Substitutions in a minibinder for ribose-5-phosphate isomerase B

The starting design is a 64-residue minibinder that lays two helices against ribose-5-phosphate isomerase B, across a surface formed by strands and a neighboring helix. All structures and outcomes described here come from computation and were not measured.

Target sequence: MRVYLGSDHAGFELKNHLVEWLKAAGHDPVDCGPHIYDAQDDYPPFCLRAAERTAADPDALGIVIGGSGNGEQIAANKVKGVRAALAWSEETAALGRQHNNANVVAVGGRMHTQDEATKFIETFLATPFSGDERHIRRIDMLSDYETTGDLPPIPAHHPQQ

Starting binder sequence: SLSETIQAIIDTVQTTAMELIDAVGDGPGGKEAAKAIQDIRDFIVVILFDMLDEAKKQERKANQ

In silico complex, binder last:
Amino acid sequence: MRVYLGSDHAGFELKNHLVEWLKAAGHDPVDCGPHIYDAQDDYPPFCLRAAERTAADPDALGIVIGGSGNGEQIAANKVKGVRAALAWSEETAALGRQHNNANVVAVGGRMHTQDEATKFIETFLATPFSGDERHIRRIDMLSDYETTGDLPPIPAHHPQQ
Amino acid sequence: SLSETIQAIIDTVQTTAMELIDAVGDGPGGKEAAKAIQDIRDFIVVILFDMLDEAKKQERKANQ
């Protein structure tokens, strides 16, 4: 599977490890940078590129990595067609895919060991979207808002059972 | 548009690289050949993504 990666300096070592791990696992990583460690770099140039390239490639998933992963998730979610989920466990990595059809995963390089983060990535890549109608409906509401700027209507309150 | 053409070239380069890697297989010399194909693809797409990014920027300016 093609996988686009981006980080800042806090995610640099984990990104490089994941590039090699993805190759060894039979995936096709594309490193969107940084390629040189710079302790003062900013995440948006790299994470926006990784997210844009993922969105333009229907067969791909993306990985964005920082200190906590929060800023990288925010940056990726600015890109039209991206759903970036933050993973801090195997379960949250799986749910990003299963329930949200996330095409980008964000991971905090300072929050986890490389082995832990690698398991989150392995789970994310291996987990299909469930295809459940309620999740599709919710994703479609987000896509409609992203495209039109129109707010979805607030539905009538469901009666208590 | 130029950016759509560059993107189509990128897609073709990436698909062709994977087909070539699959074709060389896992036999003797296959791993070395696959690595060489990956290195060539990585070099080419860096250039093409830079061209894509610039083309998109110029197209946005032209539409102002």

On the binder's first helix, Q14 hydrogen bonds to target R2 and Y4 and lies against R2, while M18 rests on target D28. On the second helix, R41 forms a salt bridge with target D28 and a hydrogen bond to the backbone of target P29, although it sits near the like charge of target R2. Farther along, binder F49 lies against target Y4 and R53. Binder D53 forms salt bridges with target R49 and R53, close to the negative charge of target E52. Each variant is made from, and compared with, the best design so far, called the baseline.

The first variant changes Q to L at position 7, in the first helix, and ranks far lower. Q7 only grazes target A56, and the variant cannot be placed reliably on the target, so its new contacts are unknown. Leucine removes a polar amide, but so faint a contact does not explain so large a loss.

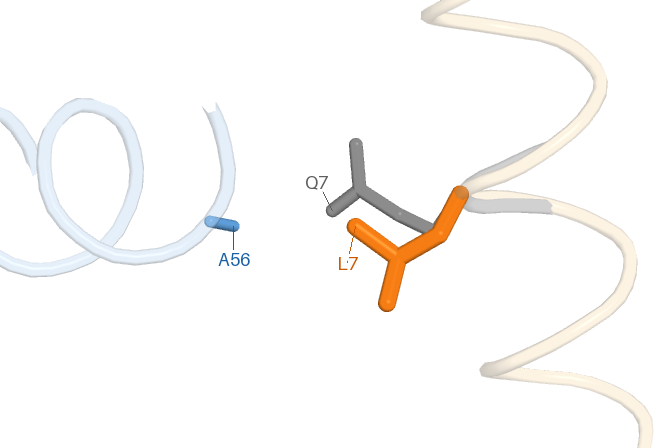
Q to L at position 7, laid onto the baseline pose near target A56, with the old side chain gray, the new one orange and target residues blue. The close-ups each come from a single predicted structure, whose polar contacts are dashed; a bond that most other predictions lack is treated as absent in the text.

Changing Q to A at position 14 together with M to Y at position 18 is predicted to destabilize the complex greatly. No dependable pose emerges. Alanine cannot make glutamine's hydrogen bonds to target R2 and Y4, and tyrosine puts a rigid ring where flexible methionine meets target D28. Either substitution, or both, could be responsible.

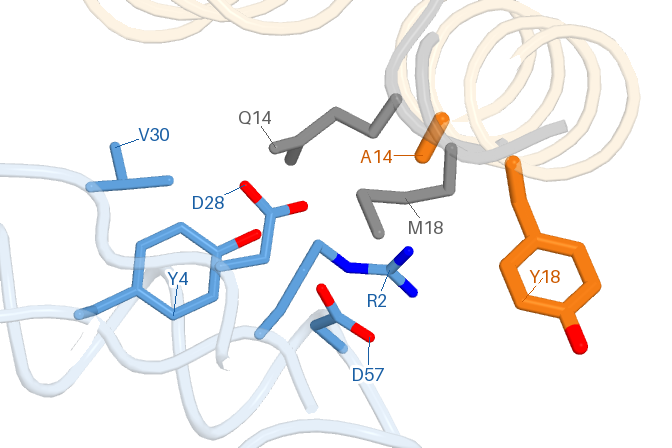
Q to A at position 14 and M to Y at position 18, with target R2, Y4, D28, V30 and D57.

With F to Y at position 49, predicted affinity falls steeply. The substitution adds just a hydroxyl to the ring that lies against target Y4 and R53. The resulting placement is uncertain, but a hydroxyl is costly to bury without a hydrogen-bond partner, which may be the difficulty here.

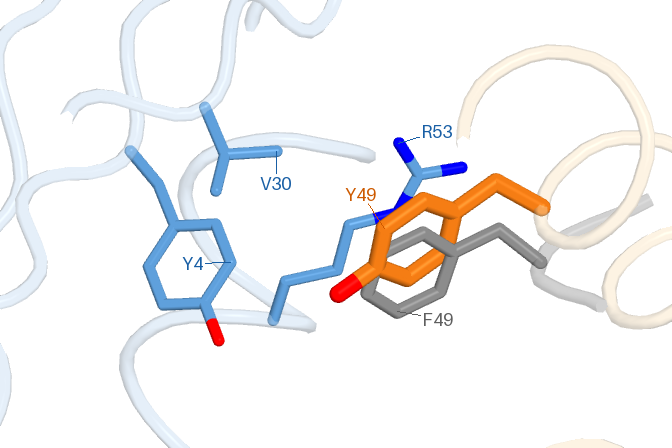
F to Y at position 49, with target Y4, V30 and R53.

The next variant combines Q to D at position 14 with K to H at position 56 and is far inferior by the score. Its contacts cannot be assigned. Aspartate might attract target R2, but it is shorter than glutamine and lacks the amide hydrogen-bond donor. Binder K56, on the second helix, only brushes target E52, though its replacement may share the blame.

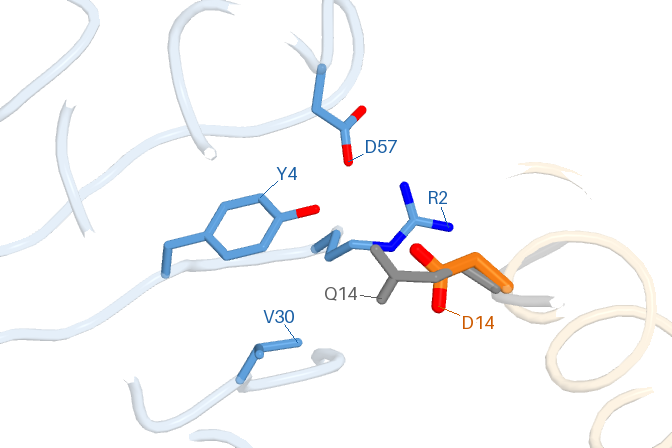
Q to D at position 14, laid onto the baseline pose, with target R2, Y4, V30 and D57.

Substituting R to H at position 41 gives a design predicted to bind far worse, with no clear position on the target. Histidine is shorter than arginine and mostly neutral, so it probably cannot maintain the salt bridge to target D28 while reaching the backbone of P29.

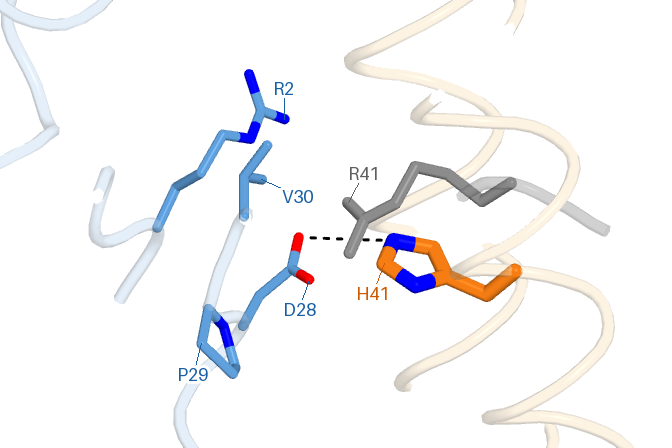
R to H at position 41, with target R2, D28, P29 and V30.

At the same site, R to M at position 41 ranks far lower. Methionine keeps much of arginine's length and would remove any repulsion from target R2, but it offers neither a charge nor a hydrogen-bond donor. Although the pose is unresolved, the result suggests that arginine's polar contacts outweigh that repulsion.

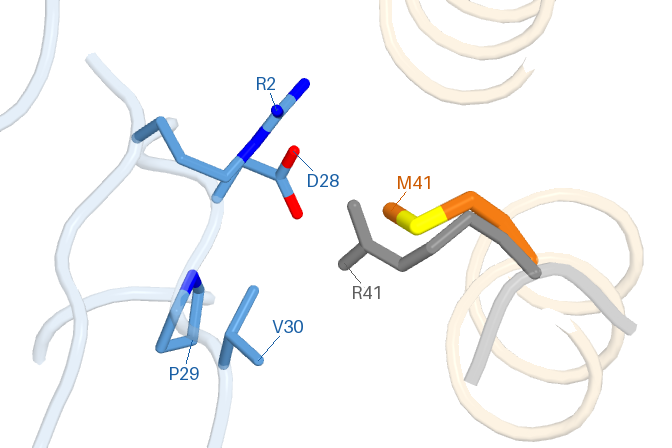
R to M at position 41, with target R2, D28, P29 and V30.

Back on the first helix, T to W at position 15 is predicted to destabilize the complex severely. Threonine makes only glancing contact with target R2. The much larger indole ring may crowd this spot, though there is no trustworthy structure to confirm it.

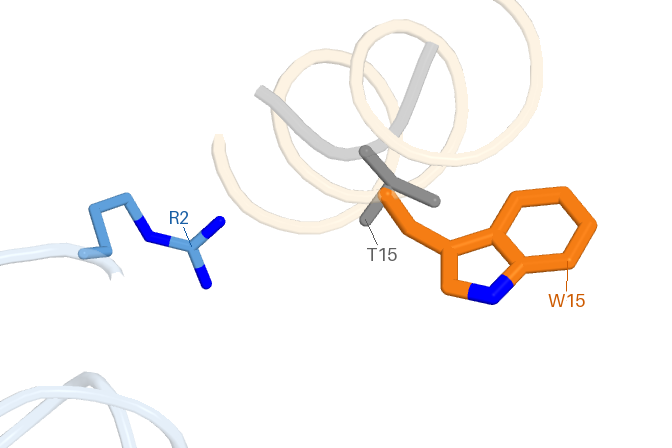
T to W at position 15, with target R2.

When R to A at position 41 is paired with K to A at position 56, predicted affinity falls sharply. The binder has no settled placement. Alanines remove both the group that holds target D28 and P29 and the positive charge near target E52. The earlier results at position 41 make that site the likelier cause, but this variant does not separate the two.

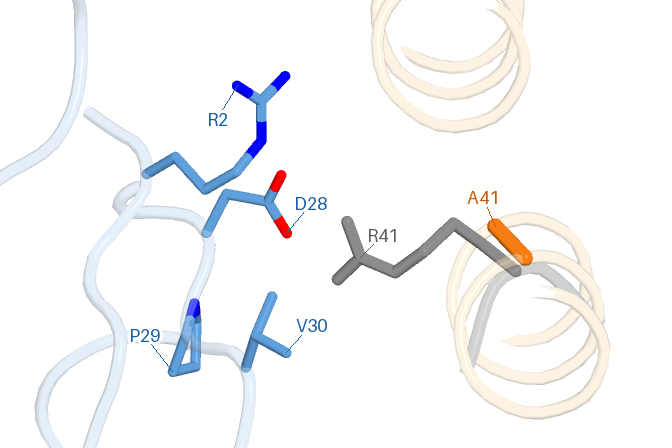
R to A at position 41, laid onto the baseline pose, with target R2, D28, P29 and V30.

The variant with M to I at position 18 ranks lower, by a smaller margin than those before it. Its pose is also uncertain. Isoleucine remains hydrophobic but is shorter and branches near the backbone, so it may not reach across target D28 as methionine does.

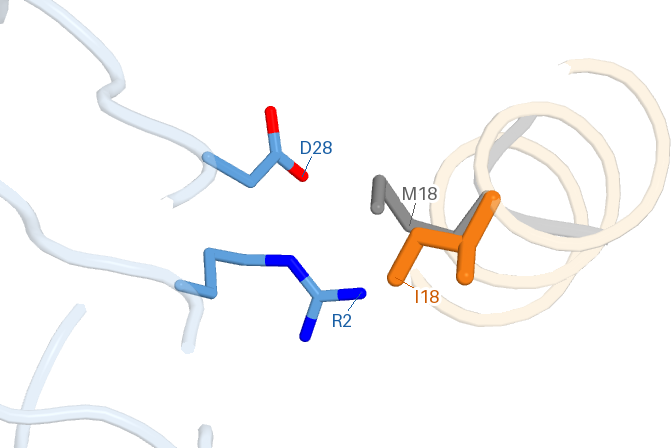
M to I at position 18, with target R2 and D28.

Combining R to L at position 41 with D to S at position 53 is predicted to make binding far worse. The new contacts are unknown, but neither replacement is charged, so the salt bridges to target D28, R49 and R53 cannot survive. How the loss divides between the substitutions is unclear.

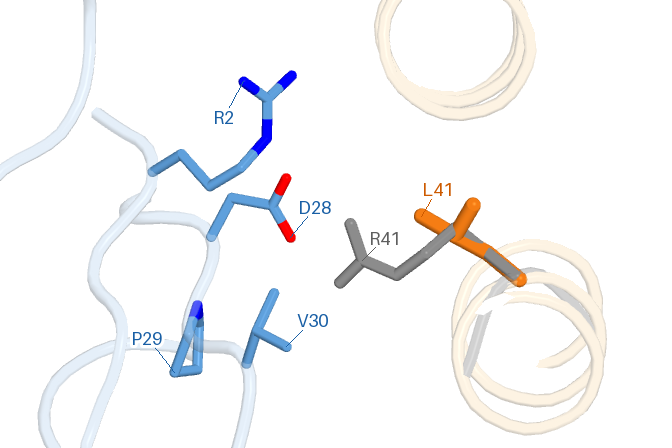
R to L at position 41, laid onto the baseline pose, with target R2, D28, P29 and V30.

On its own, Q to Y at position 14 is far inferior by the score and yields no reliable pose. Tyrosine can hydrogen bond, but its hydroxyl sits at the end of a bulky ring and probably cannot reproduce the amide's geometry with target R2 and Y4.

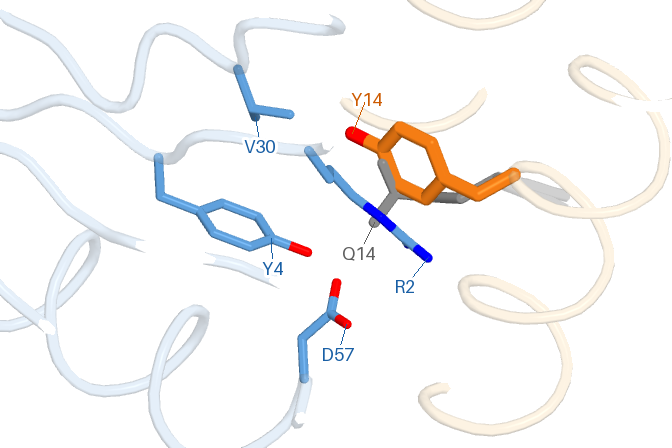
Q to Y at position 14, with target R2, Y4, V30 and D57.

Changing F to M at position 49 is predicted to destabilize the complex greatly. Where this variant sits is doubtful. Methionine is hydrophobic but lacks the flat face that phenylalanine presents to target Y4 and R53, which suggests that shape matters here as well as nonpolar character.

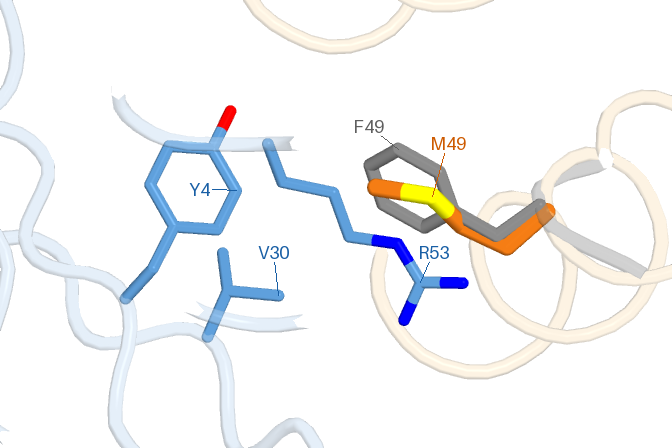
F to M at position 49, laid onto the baseline pose, with target Y4, V30 and R53.

With Q to G at position 14, the design ranks far lower and cannot be positioned with confidence. Glycine has no side chain to offer target R2 and Y4, and it also tends to weaken helices. Loss of the glutamine amide is common to every variant at this position, making it the simplest explanation.

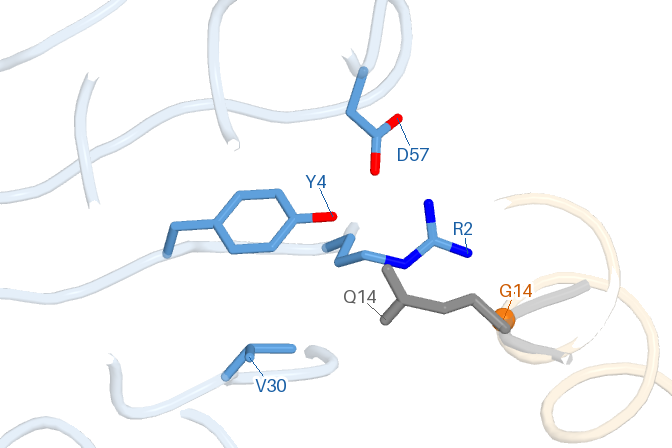
Q to G at position 14, laid onto the baseline pose, with target R2, Y4, V30 and D57.

On the second helix, Q to F at position 38 is predicted to stabilize the complex greatly. Glutamine has no consistent target contact, whereas phenylalanine settles against target K23 and P29. The proline ring and lysine's hydrocarbon stem plausibly give it a nonpolar surface to cover. Elsewhere, binder D42 gains a salt bridge with target K23, and binder R41 is no longer close to target R2. This variant becomes the baseline, carrying F38 forward.

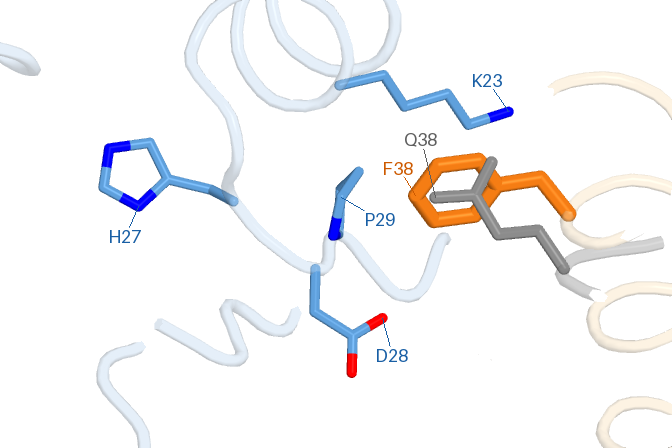
Q to F at position 38, with target K23, H27, D28 and P29.

Next, D to E at position 53 ranks lower than the new baseline. Glutamate keeps the salt bridges with target R49 and R53 and even avoids the close approach to target E52. However, binder F49 loses its contact with target Y4, and binder D42 loses its salt bridge with target K23. The extra methylene may preserve the local charge pairing at the expense of the fit along the helix.

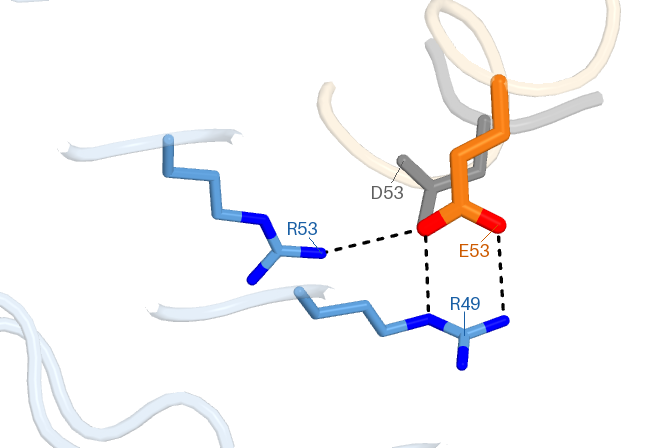
D to E at position 53, with target R49 and R53.

When T to D at position 15 is paired with D to N at position 22, predicted affinity rises. Where threonine scarcely meets target R2, aspartate forms a salt bridge with it. Binder R41 is again near R2, and the added negative charge may make that easier to tolerate. Position 22, also on the first helix, has no lasting target contact before or after. The salt bridge is the more visible explanation, but neither substitution is tested alone. Both join F38 in the baseline.

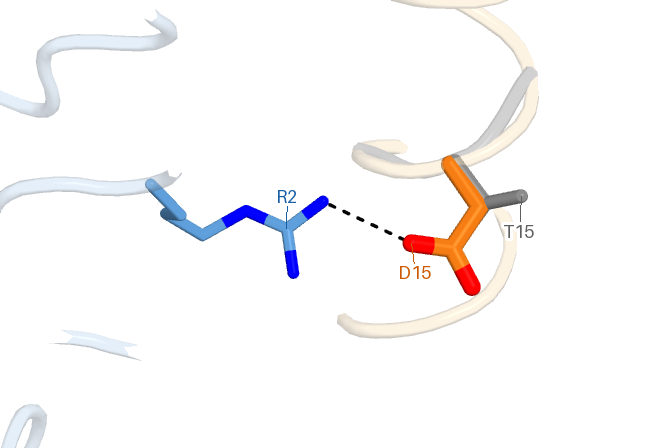
T to D at position 15, with target R2.

The variant with F to W at position 38 ranks about level with the baseline. Tryptophan lies against target K23 and P29 just as phenylalanine does, and binder R41 is no longer near target R2. The patch appears to accept either aromatic ring, with no clear return on the extra size. F38 stays.

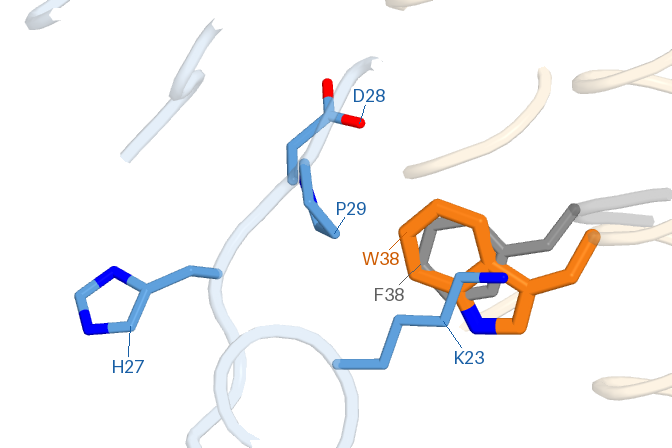
F to W at position 38, with target K23, H27, D28 and P29.

Substituting V to Y at position 45, on the second helix, gives a design predicted to bind far worse. Valine only skims target V30, while tyrosine lies against target D28 and V30 and hydrogen bonds to D28. The binder also shifts. Its Q14 now rests on target D28 in place of R2 and loses the hydrogen bond to target Y4. Binder D11 takes over the salt bridge to target R2 from D15, and binder R41 approaches the like charge of target K23. Making room for the ring seems to cost more than its new contacts provide.

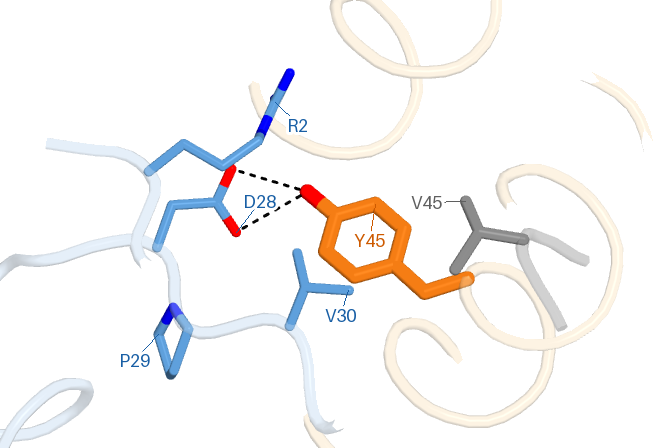
V to Y at position 45, with target R2, D28, P29 and V30.

Made on the current baseline, F to Y at position 49 is inferior by the score. Tyrosine keeps the contact with target R53 but loses that with Y4. Binder Q14 also loses its hydrogen bond to target Y4, and binder F38 comes away from target P29, although binder D53 is no longer close to target E52. As on the starting design, the added hydroxyl appears to fit poorly, here with effects across the interface.

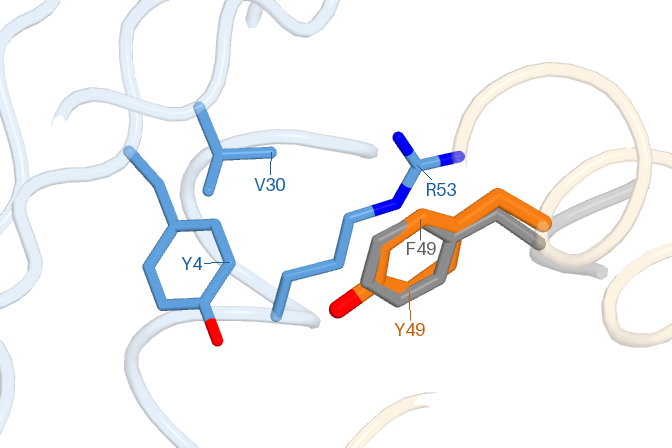
F to Y at position 49, with target Y4, V30 and R53.

The best design overall carries T to D at position 15, D to N at position 22 and Q to F at position 38. It ranks far higher than the starting design, and its interface is predicted with confidence.

Final binder sequence: SLSETIQAIIDTVQDTAMELINAVGDGPGGKEAAKAIFDIRDFIVVILFDMLDEAKKQERKANQ

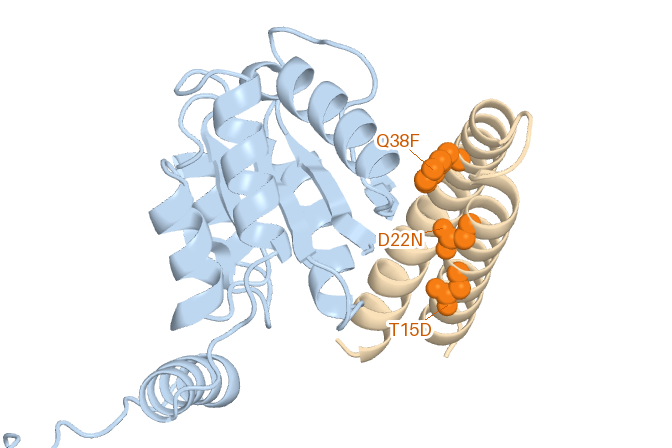
The whole final complex, with the target pale blue, the binder pale orange and the side chains that differ from the start as orange spheres.

Against this target, the predictions favor a first helix with glutamine at position 14 to lie against target R2 and hydrogen bond to Y4, and flexible methionine at 18 over target D28. Aspartate at 15 pairs with target R2, though its benefit is seen only alongside asparagine at 22. On the second helix, they favor phenylalanine or tryptophan at 38 to cover target K23 and P29, and arginine at 41 to hold target D28 and the P29 backbone. Phenylalanine at 49 suits target Y4 and R53, and aspartate at 53 is preferred to glutamate beside target R49 and R53.

The predictions disfavor replacing binder Q14 or R41, putting tryptophan at 15 or tyrosine at 45, using isoleucine at 18, and either removing the ring at 49 or adding a hydroxyl to it. Leucine at 7 is also disfavored, for reasons the contacts do not reveal. In general, they reward new contacts that leave the existing hydrogen bonds, salt bridges and packing largely in place.